# Nanobody substitutions against a bacterial polyketide cyclase family protein

The nanobody covers a surface made of a largely hydrophobic helix face, short stretches of strand and the neighboring loops, with acidic residues at its edges. The target is a bacterial protein of the polyketide cyclase / dehydrase and lipid transport family, possibly a single domain of it. Nothing here is measured: both structures and outcomes are computed predictions.

Target sequence: MSVISFKCTVQAPIENIWKTLMDEVEHPDAYNNGILGVSILERFHDGVLRSVKVPDADVREKVLYDYENKTVESKLVGHPSLVGVIRKVISPNIEDPQSHILESHIEWETIDDRVDGMIRRNMESFITKGLERVKERAEAIQA

Starting nanobody: QVQLQESGGGLVQPGGSLRLSCAASGTISRFHFAGWYRQAPGKERELVASIINIGMRLYAESVEGRFTISRDNVKNTLYLQMNSLKPEDTAMYYCRDFDSGSWGQGTQVTVSS

Predicted structure:
């Protein structure tokens, strides 16, 4: 099990950050230039099953969201050899109550540790750019 | 059972190019998660490039910018395009299908003047 985390400070009300995360669930292509399209396959009370089109593949993800804990979890489904989970969490900023901490955790597991190192290098840039886009959109919402 | 066979190796001069292929037979492999490894004499097998069907193509630093991994979903074939070859790229090259854990038998690449 490999884990990478990144966090940023978002100068916005928690409700604006949550709205932005919900928008990302529905429209991940607006947050990541590598996503070519999205289809919601099923809707649950607390999540969705979606298909995300990327170059060379359609990727299925089960997304669960929990407003009480301010978490959004995206789990890769149906992949025979890769386990992958992205979890985003909004938490209070103790040092500045008008802002919040947005943290993203990516966890993965493969059958070869040599691949894990290559994944880690690629993921650091990917995760930081994704969170920066959420931050930008959340901070742009009018109160 | 997935069986993998590499081809496209050979002798080439420094600066040259080769395209390796990895064909799957037996049980259908989709190469959802696959890679190319190489092993030079006296060295451990190292991962050179990997493709993961979540939009990722990953490369070792020593080959980034020179090698390109790709796949053809219709032919169930994995490719490695190797450009600007150097003597240090000399090795036996293996494909691996992570979905099945299978390895190919290898194809020799020799880069020498």

Numbering runs sequentially along each chain and follows no antibody scheme. Every substitution is in the binder. Each mutant is built on and compared with the reference, meaning the best design up to that point.

## Y59N and G101F

For Y59N with G101F, the predicted binding verdict is unfavorable. In the reference, CDR2 Tyr59 only grazes the target's Met118 and Arg121, while CDR3 Gly101 has no lasting contact. The mutant cannot be placed reliably on the target. These sparse contacts do not explain the loss, and either substitution could be responsible.

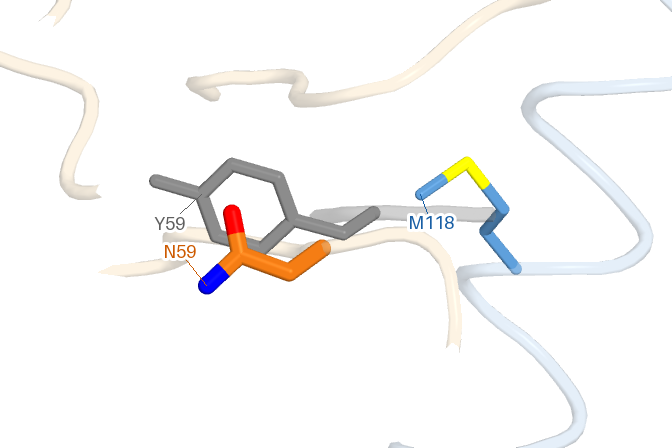
Close-up of Y59N near target Met118, with the old side chain in gray, the new one in orange and the target's residues in blue. These views use one predicted model apiece and draw its polar contacts as dashes; the description keeps to bonds found in a majority of the models.

## G55N

The complex with the G55N binder is predicted to be far looser than with the reference. Gly55 in CDR2 just brushes the target's Val54, and with asparagine no dependable binding mode emerges. The loop may need glycine's backbone freedom here, or there may be no room for a side chain.

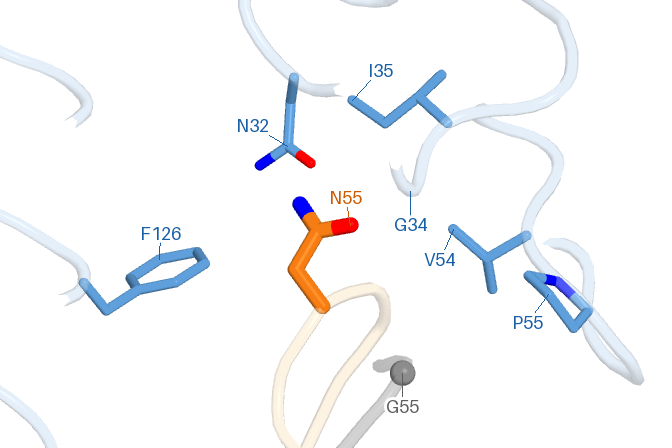
Close-up of G55N with target residues including Val54, Pro55 and Phe126.

## R57A

For R57A, the computed call is much worse. Arg57 in CDR2 forms a salt bridge with Asp56 in a target loop. Alanine has neither the charge nor the reach for this, and the mutant's position on the target becomes uncertain. The ion pair probably helps anchor CDR2.

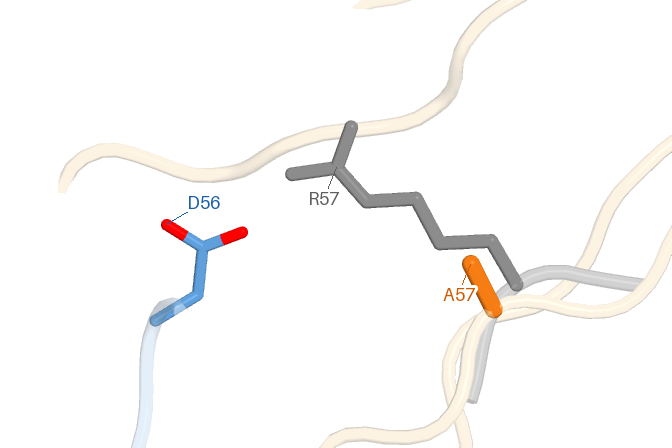
Close-up of R57A with target Asp56.

## I54V

Predicted binding worsens with I54V. Ile54 in CDR2 rests against a hydrophobic cluster formed by the target's Val59, Leu76 and Leu82. Valine is only one carbon smaller, yet it gives no trustworthy model of the complex, which suggests that the cluster needs isoleucine's extra reach.

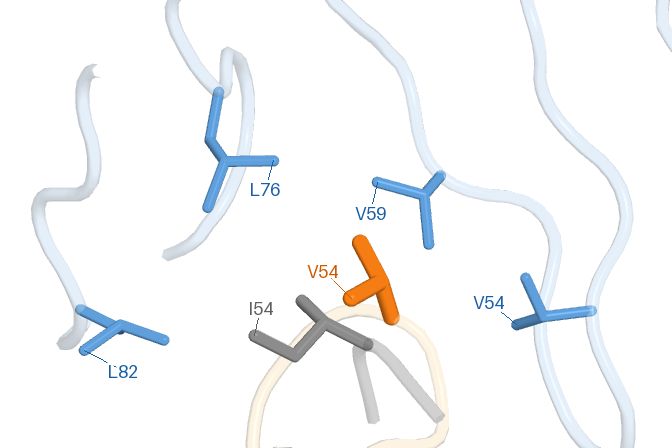
Close-up of I54V with target Val54, Val59, Leu76 and Leu82.

## D99R

If D99R is applied to the binder, binding is expected to go down. Asp99 in CDR3 lies against the target's Pro80 and hydrogen-bonds to Ser81. The arginine mutant has no well-defined placement. A long, positive side chain is probably a poor stand-in for a short hydrogen-bond acceptor beside this loop.

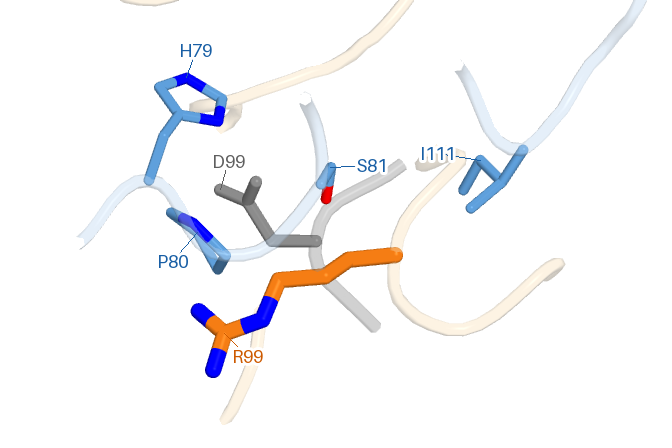
Close-up of D99R with target His79, Pro80, Ser81 and Ile111.

## I52A and F98Y

Looking at I52A with F98Y, the modelled verdict is strongly unfavorable. Ile52 in CDR2 touches the target's Ile119, and Phe98 in CDR3 sits against Ile111 and Val115. The double mutant yields no credible complex. Alanine removes hydrophobic bulk and tyrosine brings a hydroxyl toward nonpolar partners, so both could contribute, but their effects cannot be separated.

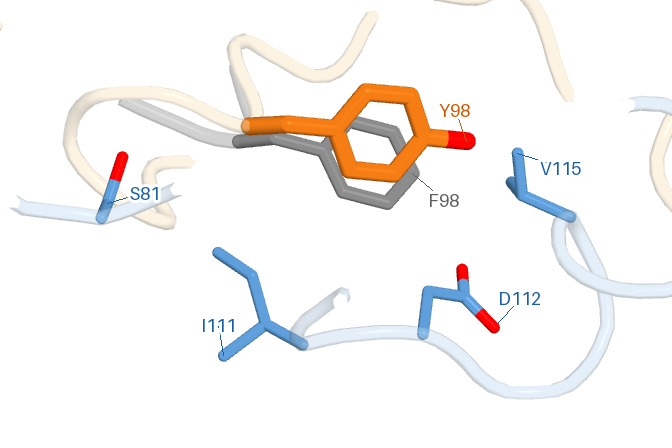
Close-up of F98Y with target Ser81, Ile111, Asp112 and Val115.

## L58T

The binder bearing L58T is expected to form a much looser complex than the reference. Leu58 in CDR2 lies along the target helix at Met118, Ile119 and Asn122, whereas the threonine mutant finds no reliable fit. Threonine's hydroxyl may be unwelcome on this mostly nonpolar face.

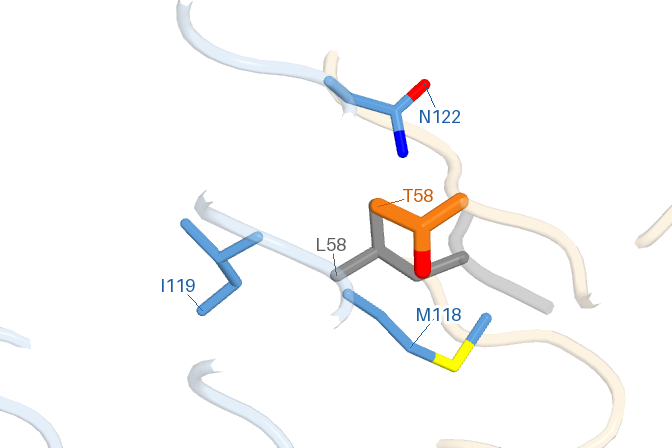
Close-up of L58T with target Met118, Ile119 and Asn122.

## F98L

The predicted call on F98L is better. Leu98 keeps phenylalanine's contacts with the target's Ile111 and Val115, and the binder's framework Tyr37 now also packs against target Asp112. Elsewhere, binder Phe33 loses touch with target Ser81, and binder Asn53 loses its hydrogen bond to target His79.

The contacts alone do not account for the gain, though a smaller, flexible hydrophobe may let CDR3 settle more comfortably at the start of the helix. This mutant becomes the reference.

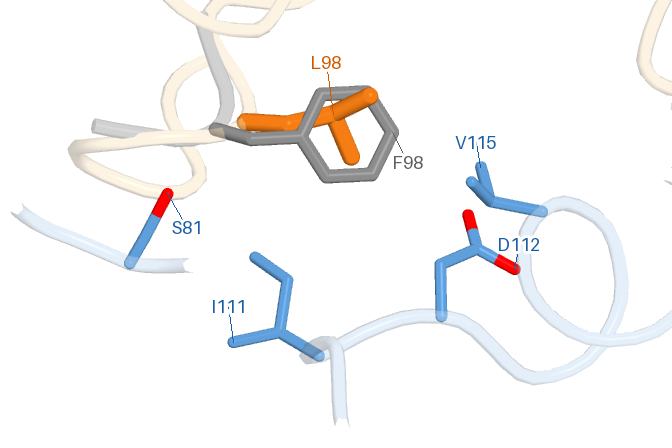
Close-up of F98L with target Ser81, Ile111, Asp112 and Val115.

## I54F

With I54F, modelled binding worsens. Where isoleucine reaches the target's Val59, Leu76 and Leu82, phenylalanine keeps only Val59. The ring is hydrophobic but flat and rigid, and it seems to match the cluster less well than a branched chain. The reference keeps Ile54.

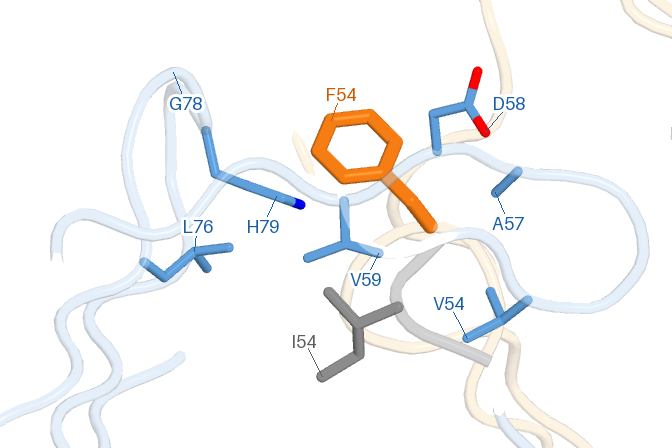
Close-up of I54F with target residues including Val59, Leu76 and His79.

## H32N and L58P

If H32N and L58P are applied together, binding is predicted to go up. His32 in CDR1 skims the target's His79 and Pro80, while Asn32 holds no persistent contact. Pro58 retains Met118 on the target helix but gives up leucine's contacts with Ile119 and Asn122. Nearby, binder Asn53 regains its hydrogen bond to target His79, and binder Met56 picks up target Ile119.

Proline, unlike the threonine tried earlier, has no hydroxyl, and it may stiffen CDR2 in a useful shape. Neither substitution is tested alone, so the credit belongs to the pair, and both enter the reference.

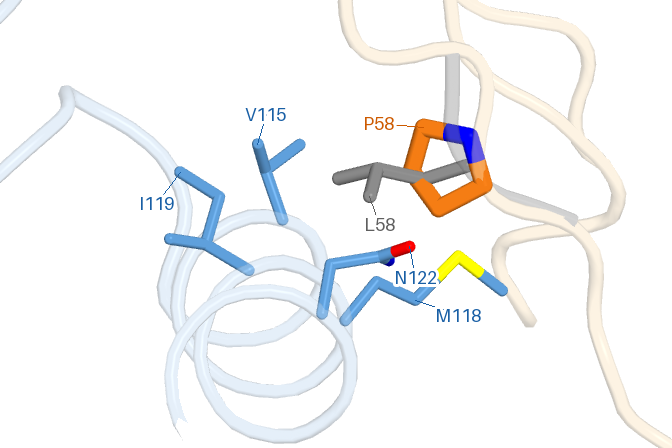
Close-up of L58P with target Val115, Met118, Ile119 and Asn122.

## R57S

The computed verdict on R57S is unfavorable. Serine cannot form the salt bridge to target Asp56 and finds no stable partner in its place. The binder also loses the Asn53 hydrogen bond to target His79 and the Met56 contact with target Ile119. Together with R57A, this suggests that the salt bridge steadies the rest of CDR2.

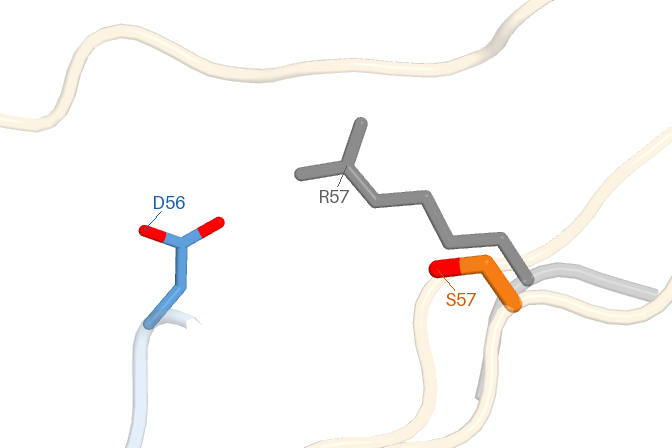
Close-up of R57S with target Asp56.

## I54F on the current reference

On this background, the I54F complex is predicted to be looser than the reference complex. Phenylalanine now reaches the target's Val59 and Leu76 but still misses Leu82, which isoleucine touches. Binder Met56 also parts from target Ile119, and binder Tyr59 loses a backbone hydrogen bond to target Arg121. The ring may be nudging CDR2 away from the helix.

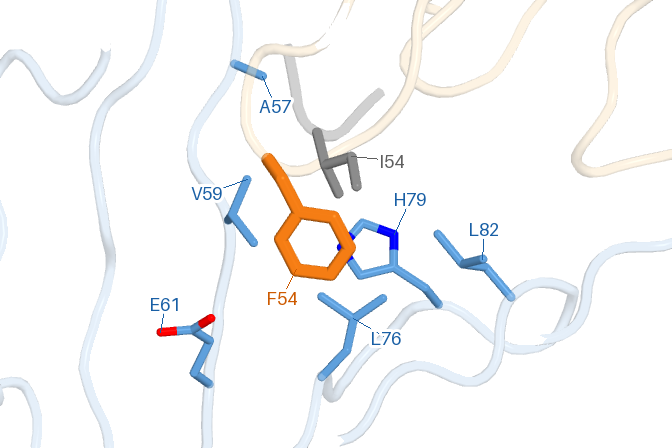
Close-up of I54F with target residues including Val59, Leu76 and Leu82.

## N53S and I54R

For N53S with I54R, the modelled call is far worse. Asn53 both touches and hydrogen-bonds to the target's His79, and Ile54 meets Val59, Leu76 and Leu82. With both replaced, the binder has no convincing placement. Serine may be too short for the hydrogen bond, and arginine brings charge to a hydrophobic cluster, but the share of each is unknown.

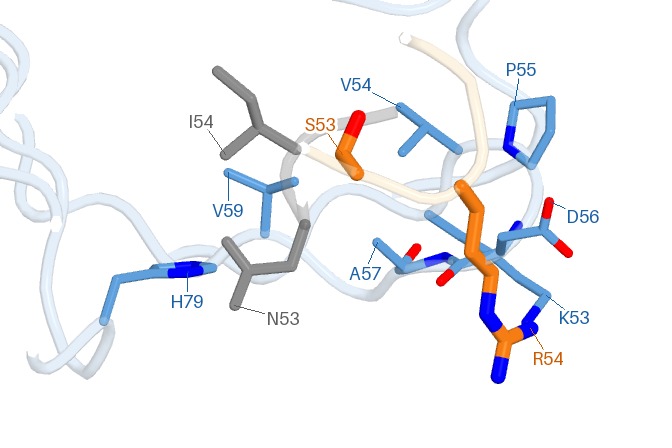
Close-up of N53S and I54R, laid onto the earlier design's pose, with target residues including Ala57, Val59 and His79.

## I54K

Expected binding worsens sharply with I54K. Lysine replaces the isoleucine that contacts the target's Val59, Leu76 and Leu82, and no reliable complex results. Burying a charge among these side chains is probably costly. With valine and phenylalanine also falling short, this site appears to select for both shape and nonpolar character.

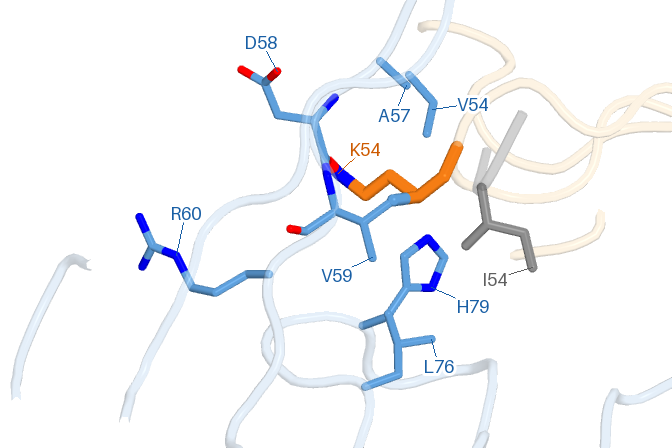
Close-up of I54K with target residues including Val54, Val59 and Leu76.

## F33V

If F33V is introduced, predicted binding goes up. Phe33 in CDR1 contacts the target's Ser81, Thr110 and Val115 in the reference, and valine keeps only Ser81. Other binder residues gain partners on the target: Asn32 meets Pro80, Ile52 meets Val115 and Asn53 meets Ala57, although Ile54 slips off Leu76.

Removing the bulky ring plausibly lets its neighbors approach more closely, so a residue can touch less and still improve the overall fit. F33V is carried into the reference.

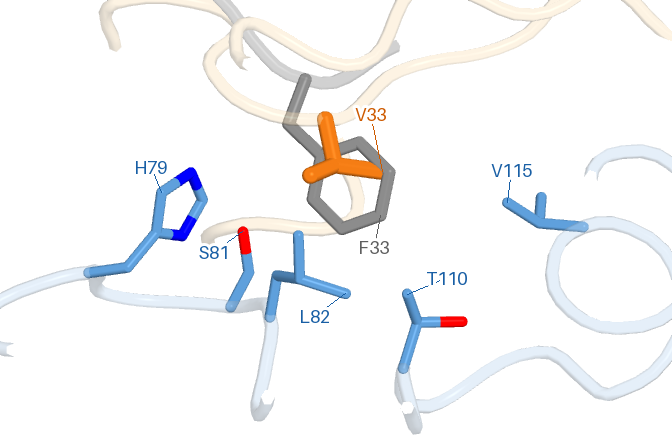
Close-up of F33V with target His79, Ser81, Leu82, Thr110 and Val115.

## R30N

Looking at R30N, the predicted verdict is neutral. Neither arginine nor asparagine at this CDR1 position stays in contact with the target, which fits the lack of any clear effect. The reference keeps Arg30.

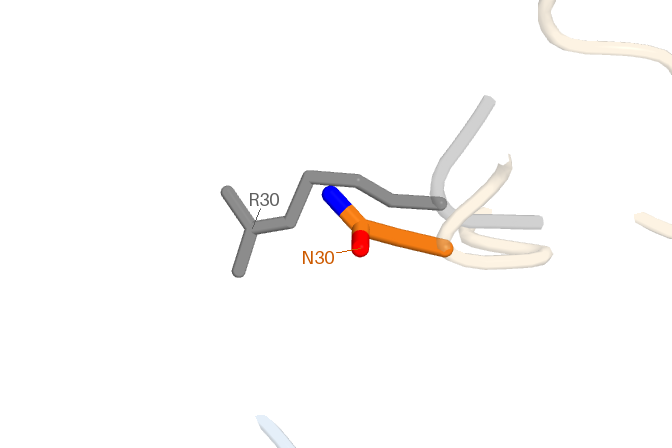
Close-up of R30N, with no target residue close enough to be drawn.

## R30N and M56L

The complex with R30N and M56L is predicted to be about as tight as with the reference. Position 30 again stays clear of the target. Met56 in CDR2 lies against the target's Ile119, Asn122 and Met123; leucine keeps Ile119 and Asn122 but misses Met123, and binder Ile52 loses its contact with Ile119. Since R30N alone is neutral, leucine appears to be an acceptable hydrophobe here. Neither substitution is kept.

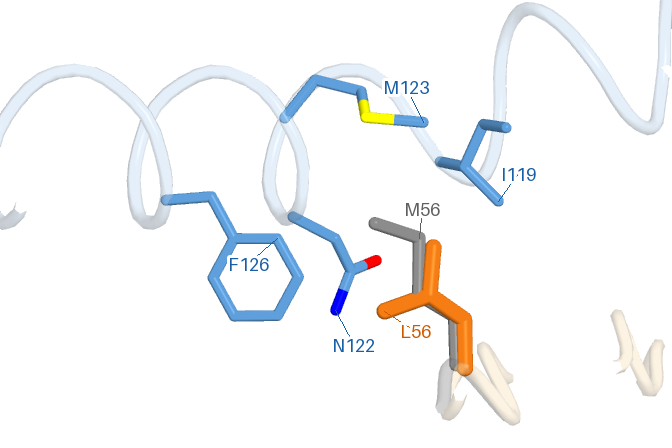
Close-up of M56L with target Ile119, Asn122, Met123 and Phe126.

## The resulting design

The best design overall carries H32N, F33V, L58P and F98L. It is predicted to bind far better than the starting nanobody, and its interface is modelled with confidence.

Final nanobody: QVQLQESGGGLVQPGGSLRLSCAASGTISRFNVAGWYRQAPGKERELVASIINIGMRPYAESVEGRFTISRDNVKNTLYLQMNSLKPEDTAMYYCRDLDSGSWGQGTQVTVSS

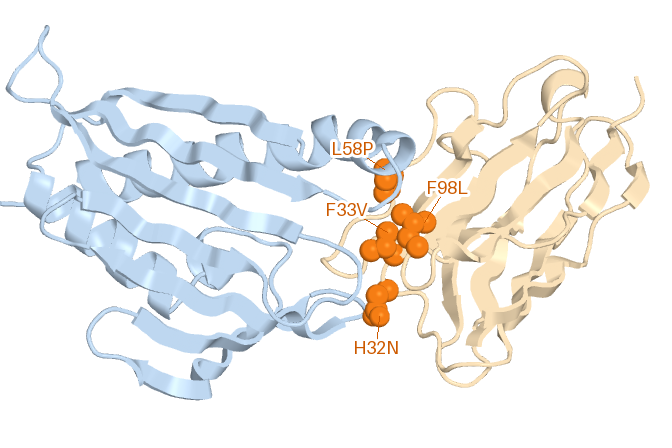
The whole final complex, with the target in pale blue, the binder in pale orange and the side chains that differ from the start as orange spheres.

## What this target wants from a binder

The predictions favor nonpolar side chains of moderate size along the target helix from Val115 to Met123, supplied by the binder's Leu47, Ile52, Met56, Pro58 and Leu98. Leucine also serves at position 56, while proline at 58 is supported only in combination with H32N. At binder positions 33 and 98, valine and leucine respectively are preferred to phenylalanine. At position 54, facing the target's Val59 and Leu82, isoleucine outperforms every replacement tried.

Around this core, the models favor well-matched polar partners. Binder Arg57 pairs with target Asp56, binder Asp99 bonds to target Ser81, and binder Asn53 bonds to target His79. The binder's Arg96 and Tyr37 also engage target Asp112, its Arg71 bonds to the backbone of target Asp56, and its Arg45 makes a backbone hydrogen bond with target Arg114, though none of these is tested by substitution.

On the binder, the predictions argue against charge, a ring or a shorter chain at position 54, asparagine in place of Gly55, small uncharged residues at 57, threonine at 58 and arginine at 99. Position 30 lies outside the interface and accepts asparagine with little computed effect.